# Side-chain replacements in a nanobody against an antibiotic biosynthesis monooxygenase

The target was an antibiotic biosynthesis monooxygenase from Pseudonocardiaceae.

Target sequence: MAIYSIWESRFPAARAAEGRALTEAIWRDMPAFDGYLGHELLVDADDPGHLLVLSQWVSREHADASLRRYATHPNAQAANSLVSEPRRRIVADRVS

Starting nanobody, numbered sequentially rather than by an antibody scheme: EVQLVESGGGLVQPGGSLTLSCAASGSISSDYAMAWYRQAPGKKRELVAGISSGGTTEYADSVKGRFTISRDNAKNSVYLQMNSLRAEDTAVYYCAVIELGRYLRFHWGQGTLVTVSS

The predicted pose of the binder on its target:
């Protein structure tokens, strides 16, 4: 059964455009990871610095492996330097 | 809290070698990556090498073939073997722990200076 992952990033307003561009670049690379099924990059309609990425993976293990590979990628620290708080990850099962 | 203790920095001649070590202690999540970053004066902090809990490595292009990262999970430690050192490798080297869980959290050591000079 497919697994969903939700990433939440908050960038200060002055850095929102840069944060969005970096997030787009990160997720352009994710289709090459094993078990990737797709993603959507969403922006909070009320806050342009508040981004969500909803992604789908064949299993939790695949989603977790992609995170481990990403954690030491240069883009991970670049994003860490721009966010106003630690990025949050939720792993979820589909209910309906 | 997470504490990181770095060692191994110093002055070395071009072409020389150094080994950096970093030990992590304290309350750390069960899944974490370890990495070395460096920052030269006037430059941004940049990734040098990273290693996942499973042993997968990543290297900056500028150090590939010269530097090797390794980790000892039993000691919560990461090492950087630096060979064929060049003047441009001069920087403060920082150990990082990247916790992987509900939040992606970076923890940093205080840094150790590596100077490559004749």
């Amino acid at each position: 059964m497919a697994i969903y992952s939700i990433w939440e990033s908050r960038f200060p307003a002055a850095r929102a455009a840069e944060g969005r561009a970096l997030t787009e670049a990160i997720w352009r690379d994710m289709p090459a990871f094993d078990g990737y099924l797709g993603h959507e990059l969403l922006v909070d309609a009320d806050d342009p610095g508040h981004l969500l990425v909803l992604s789908q993976w064949v299993s939790r293990e695949h989603a977790d492996a992609s995170l481990r590979r990403y954690a030491t990628h240069p883009n991970a620290q670049a994003a860490n330097s721009l966010v106003s708080e630690p990025r949050r990850r939720i792993v979820a099962d589909r209910v309906s | 809290e997470v504490q990181l203790v770095e060692s191994g920095g110093g002055l070395v001649q071009p072409g020389g070698s150094l080994t950096l070590s970093c030990a992590a202690s304290g309350s750390i999540s069960s899944d974490y990556a370890m990495a070395w970053y460096r920052q030269a004066p006037g430059k941004k902090r940049e990734l040098v090498a990273g290693i996942s809990s499973g042993g997968t490595t990543e290297y900056a292009d500028s150090v590939k073939g010269r530097f090797t990262i390794s980790r000892d999970n039993a000691k919560n430690s990461v090492y950087l073997q630096m060979n064929s050192l060049r003047a441009e490798d001069t920087a403060v080297y920082y150990c990082a722990v990247i916790e992987l869980g509900r939040y992606l959290r970076f923890h940093w050591g205080q840094g150790t200076l590596v100077t490559v000079s004749s």

All structures here are computed, and each verdict on binding is a prediction from the modelled interface, not a measurement.

## 1. S52T

The S52T design showed a loss of predicted affinity. In the binder's CDR2, S52 had only grazed the helical target residue R68, whereas threonine packed against it. Binder I98 also gained packing with target A71, and binder L104 with target Y70. These added contacts did not explain the loss, and the starting nanobody remained the reference, the best design so far.

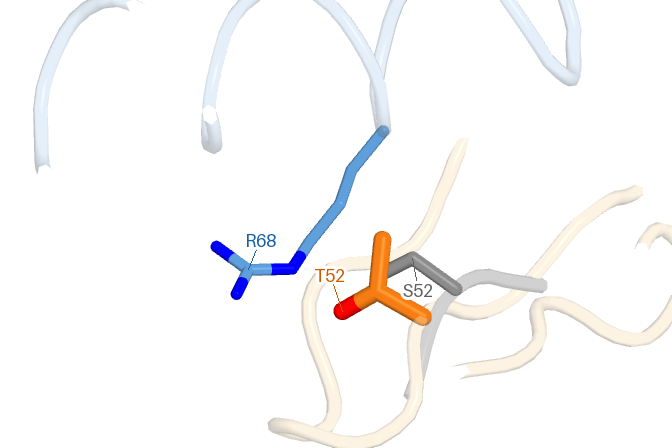
S52T beside target R68, with the old side chain in gray, the new one in orange and the target in blue. In every panel, a dashed line is a polar contact in that particular model; the text goes by what most predictions agree on, which may be fewer bonds.

## 2. Y103D

Y103D greatly weakened predicted affinity for the target. This CDR3 tyrosine had rested against target P86 and R88, where a loop runs into a strand. With aspartate, the nanobody could not be placed reliably. An aromatic ring offers a broad face to proline and arginine, and a short carboxylate was apparently no substitute, even with a positive charge nearby.

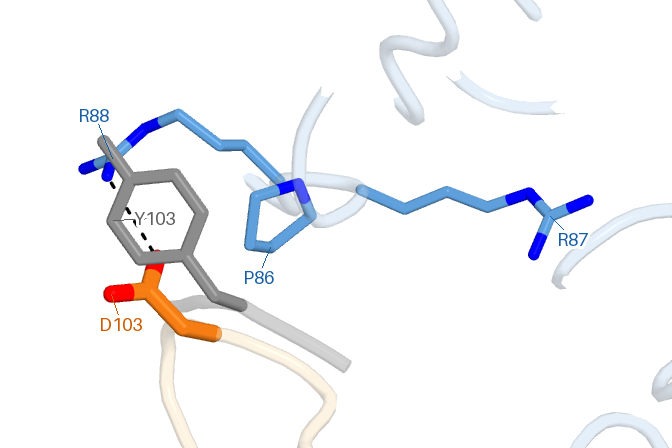
Y103D with target P86, R87 and R88.

## 3. S53E

What S53E produced was weaker predicted binding. The CDR2 serine had lightly touched target R68, so a salt bridge might have seemed within reach, but the glutamate found no stable partner. It may have paid a price for bringing an unpaired charge to the rim of the interface.

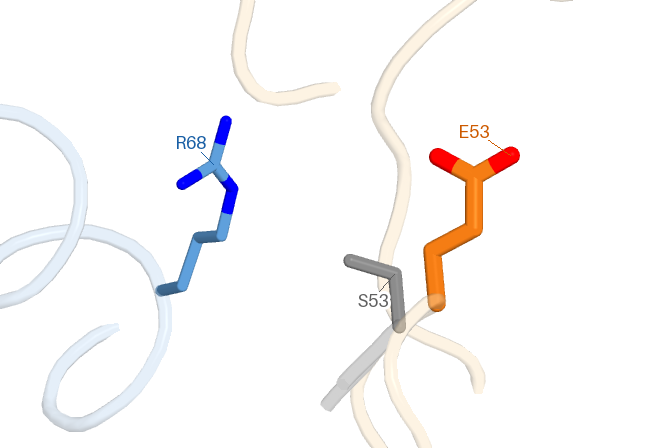
S53E with target R68.

## 4. F106H

Introducing F106H brought a steep decline in predicted binding. In the reference, this CDR3 phenylalanine lay against A76, Q77 and N80 on a target helix. The histidine design gave no trustworthy arrangement of the complex. Histidine is smaller and more polar, so the patch probably needed a hydrophobic ring, and aromatic character alone was insufficient.

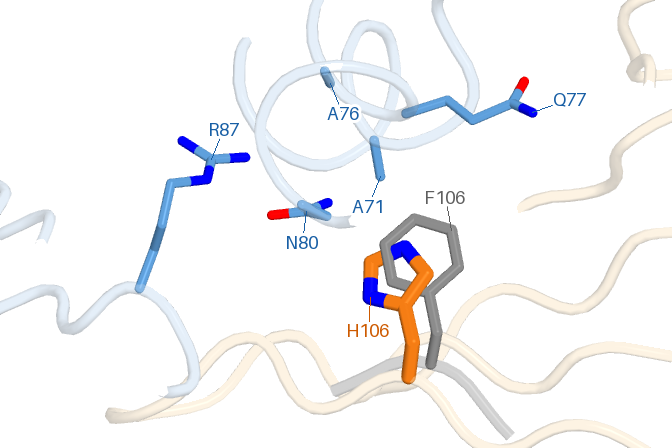
F106H with target A71, A76, Q77, N80 and R87.

## 5. R102L

In the R102L design, the modelled interaction with the target was severely weakened. R102, in CDR3, had formed a main-chain hydrogen bond with the backbone of R89 on a target strand. With leucine, the binding geometry became uncertain. Leucine can make the same backbone bond in principle, which suggested that arginine's long, polar side chain contributed something of its own.

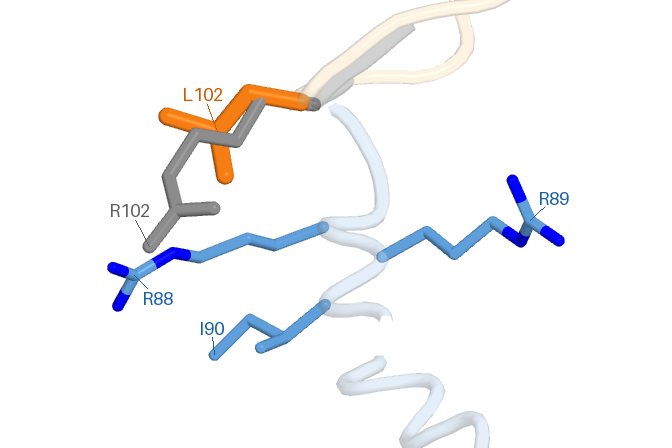
R102L with target R88, R89 and I90.

## 6. I98Y

With I98Y applied, binding was expected to weaken sharply. I98, near the start of CDR3, had made only glancing contact with target A71, and the tyrosine design had no dependable placement. Light contact need not mean spare room, and the larger ring may have crowded the target helix or the binder's own loop.

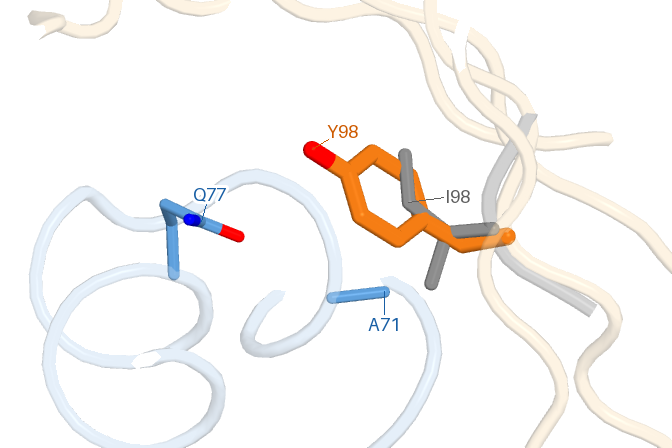
I98Y laid onto the earlier design's pose, with target A71 and Q77.

## 7. I28L

The I28L design came out about level in predicted affinity. Neither isoleucine nor leucine at this CDR1 position kept a contact with the target. A conservative replacement away from the interface presumably had little to alter, and it was not carried forward.

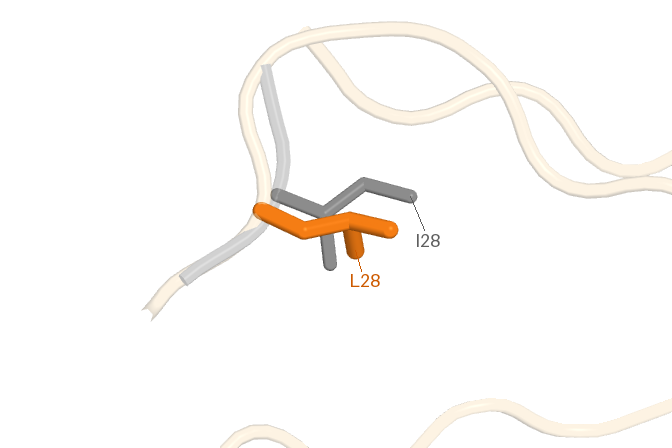
I28L, with no target residue close enough to be drawn.

## 8. Y103Q

Y103Q lowered predicted affinity for the target by a wide margin. It removed the CDR3 ring that had covered target P86 and R88, and again no convincing complex emerged. Since neutral glutamine also fared badly, aspartate's charge was unlikely to be the whole problem. The simpler inference was that both designs suffered from losing the ring.

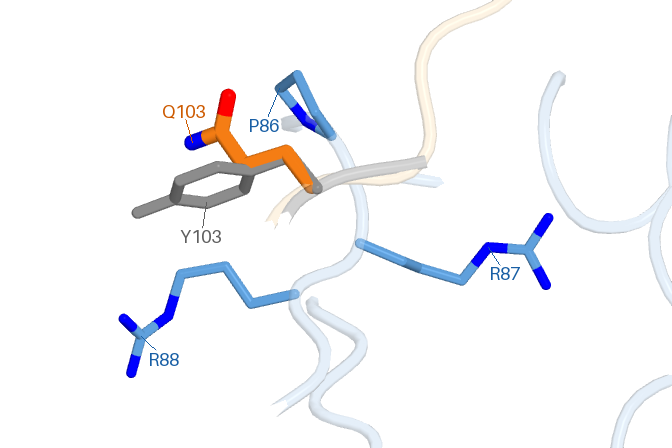
Y103Q with target P86, R87 and R88.

## 9. G101Y

The result of G101Y was weaker predicted binding. The CDR3 glycine had just brushed target R89, and the tyrosine model was too uncertain for contacts to be assigned. Glycine allows backbone angles that other residues resist, so it may have helped the loop turn toward the target strand. The reference was still the starting sequence.

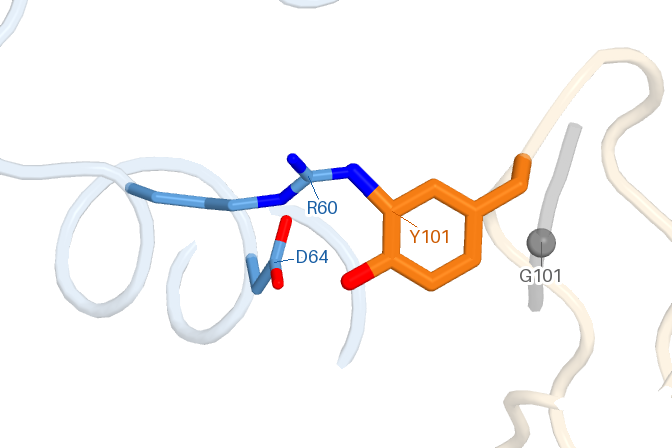
G101Y with target R60 and D64.

## 10. A33I

Introducing A33I gave an improvement in predicted binding. The CDR1 alanine had scarcely reached target A71 and T72, while isoleucine packed against R68 on the target helix. A branched hydrocarbon is a good match for the aliphatic stem of an arginine.

The surroundings adjusted too. Binder E58 gained a hydrogen bond to target T72 and binder I98 settled against target A71, while binder D31 lost its packing against target R68. The benefit may therefore have come partly from a better seating of this whole face. The A33I design became the reference.

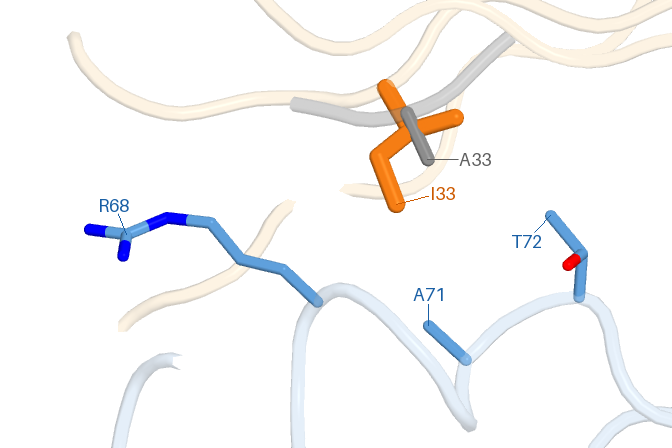
A33I with target R68, A71 and T72.

## 11. R102Y

With R102Y added to the A33I reference, the modelled interaction was weakened. Binder R102 had sat close to target R88, an apparently unfavorable pairing of positive charges. Tyrosine removed that pairing, hydrogen-bonded to target R88, packed against R88 and I90, and kept the backbone bond to target R89. The contacts looked better and did not account for the loss.

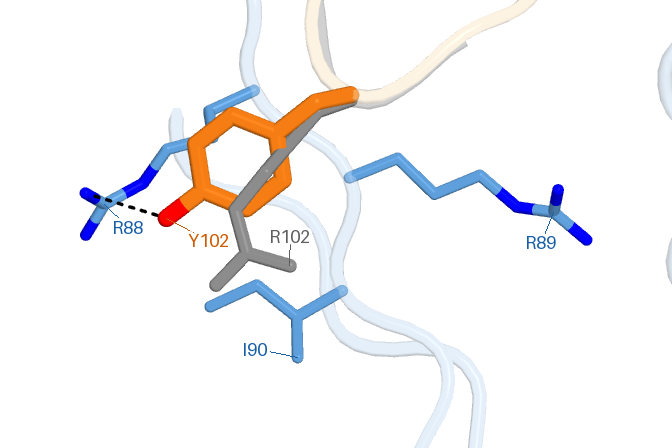
R102Y with target R88, R89 and I90.

## 12. R102W

When R102W was applied, binding was predicted to weaken greatly. Tryptophan retained the main-chain bond to target R89 but made none of the side-chain contacts seen with tyrosine. Leucine, tyrosine and tryptophan had now all fallen short of arginine. Its flexibility or its ease in water may have outweighed any repulsion from target R88.

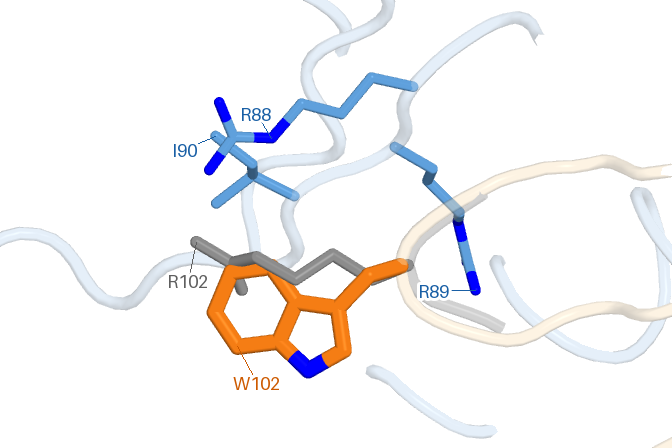
R102W with target R88, R89 and I90.

## 13. L104E

The L104E design suffered a large loss of predicted affinity. This CDR3 leucine had packed against target W7, on a strand, and R87, in a loop, while pairing with the R87 backbone. Glutamate kept the W7 contact and the backbone bond, and exchanged packing against R87 for a salt bridge. Binder I98 also lost its packing with target A71. Most likely, the salt bridge could not repay the cost of drawing a carboxylate out of water into a largely nonpolar site.

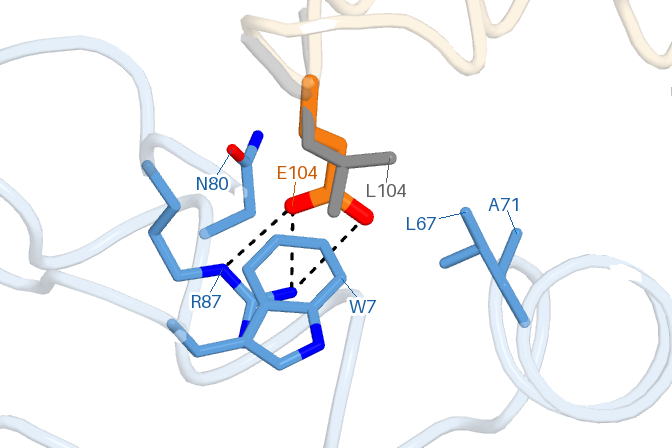
L104E with target W7, L67, A71, N80 and R87.

## 14. L104Y

L104Y improved predicted affinity for the target. Tyrosine gave up leucine's packing against target R87 but preserved the backbone bond to it and the contact with target W7. It also reached target L67, A71, A76 and N80, and hydrogen-bonded to the A71 backbone.

Leucine had apparently left part of a pocket unfilled. Tyrosine seemed to suit it, with a ring for the nonpolar walls and an uncharged polar tip for the main chain at the far end. A33I/L104Y became the reference.

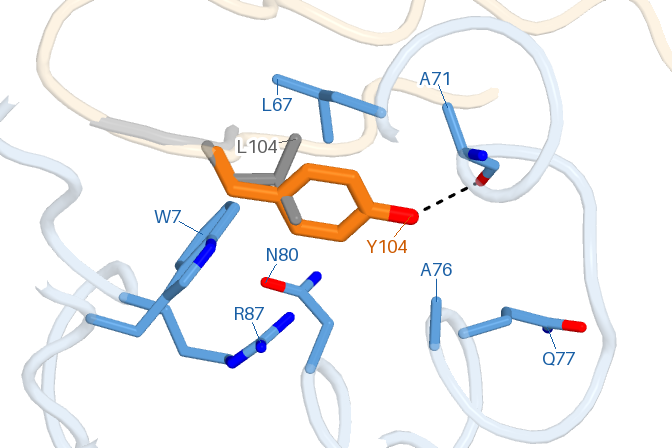
L104Y with target W7, L67, A71, A76, Q77, N80 and R87.

## 15. F106Y

What F106Y produced in this reference was weaker predicted binding. Like the phenylalanine, the tyrosine lay against target Q77 and N80, and it added hydrogen bonding to the target backbone at A71 and Q77. The contacts alone did not explain the decline. The hydroxyl may have been costly to bury, or may have competed with binder Y104 for target A71. Together with F106H, this suggested a preference for a nonpolar ring.

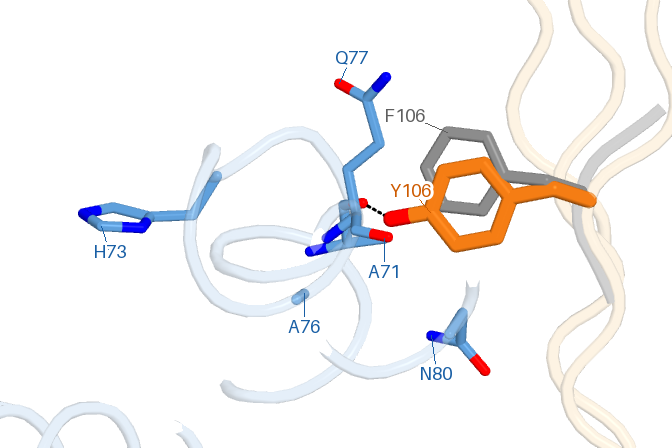
F106Y with target A71, H73, A76, Q77 and N80.

## 16. S52T

Introducing S52T into A33I/L104Y gave no appreciable shift in predicted binding. Here neither serine nor threonine in CDR2 held a lasting contact with the target. The same replacement had been harmful in the starting nanobody, where it met target R68, so its effect seemed to depend on how the rest of the binder sat. The reference kept its serine.

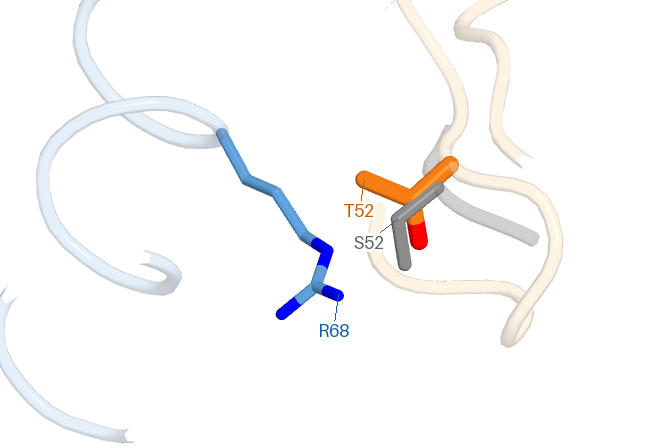
S52T with target R68.

## 17. R105H

In the R105H design, the modelled interaction was weakened. Histidine lay against target P86, as the CDR3 arginine had. The differences appeared elsewhere, with binder I98 losing its packing against target T72 and binder R102 against target R88. Arginine may therefore have helped to position the loop as a whole, and it was retained.

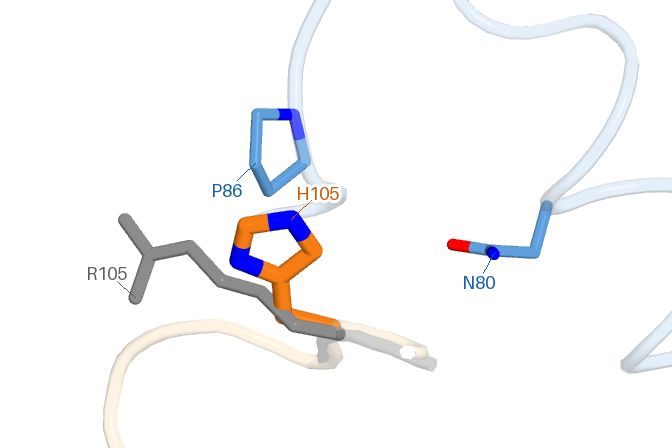
R105H with target N80 and P86.

## The final design and what the target favors

The best design was A33I/L104Y. It was predicted to bind far better than the starting nanobody, and its interface was modelled with confidence.

Final sequence: EVQLVESGGGLVQPGGSLTLSCAASGSISSDYIMAWYRQAPGKKRELVAGISSGGTTEYADSVKGRFTISRDNAKNSVYLQMNSLRAEDTAVYYCAVIELGRYYRFHWGQGTLVTVSS

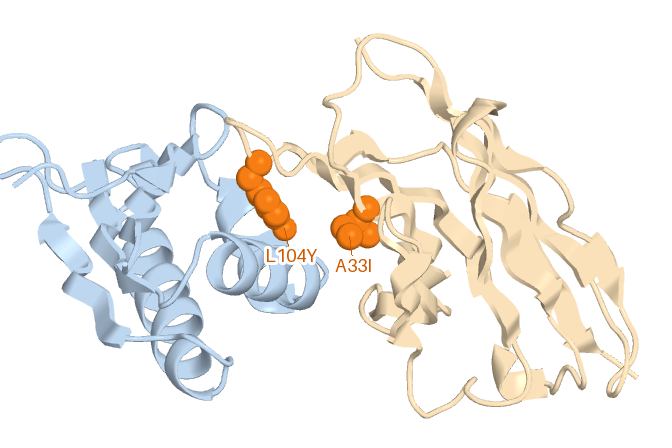
The whole final complex, with the target in pale blue, the binder in pale orange and the side chains changed by A33I/L104Y as orange spheres.

CDR3 carried most of the modelled interface, with the backbones of binder R102 and Y104 bonded to those of target R89 and R87. The predictions favored tyrosine at binder position 104 to fill the space between target W7 and the helices, tyrosine at 103 over target P86 and R88, and phenylalanine at 106 against target Q77 and N80. Among the residues tried, they also preferred glycine at 101 and arginine at 102 and 105.

Along target L67, R68, A71 and T72, the models favored aliphatic packing from binder I33, I98 and L100, although L100 was never varied. Around these, binder D31 formed a salt bridge with target R68, binder E58 and framework Y37 and L47 engaged target T72, and framework W108 met target Q77.

The predictions argued against acidic residues at binder positions 53, 103 and 104, despite the nearby target arginines. They also disfavored losing the ring at 103, making it more polar at 106, or adding one at 98, 101 or 102. An extra hydrogen bond or salt bridge was no guarantee of tighter predicted binding. The favored replacements were larger, uncharged side chains that extended the packing while leaving the CDR3 backbone pairing intact.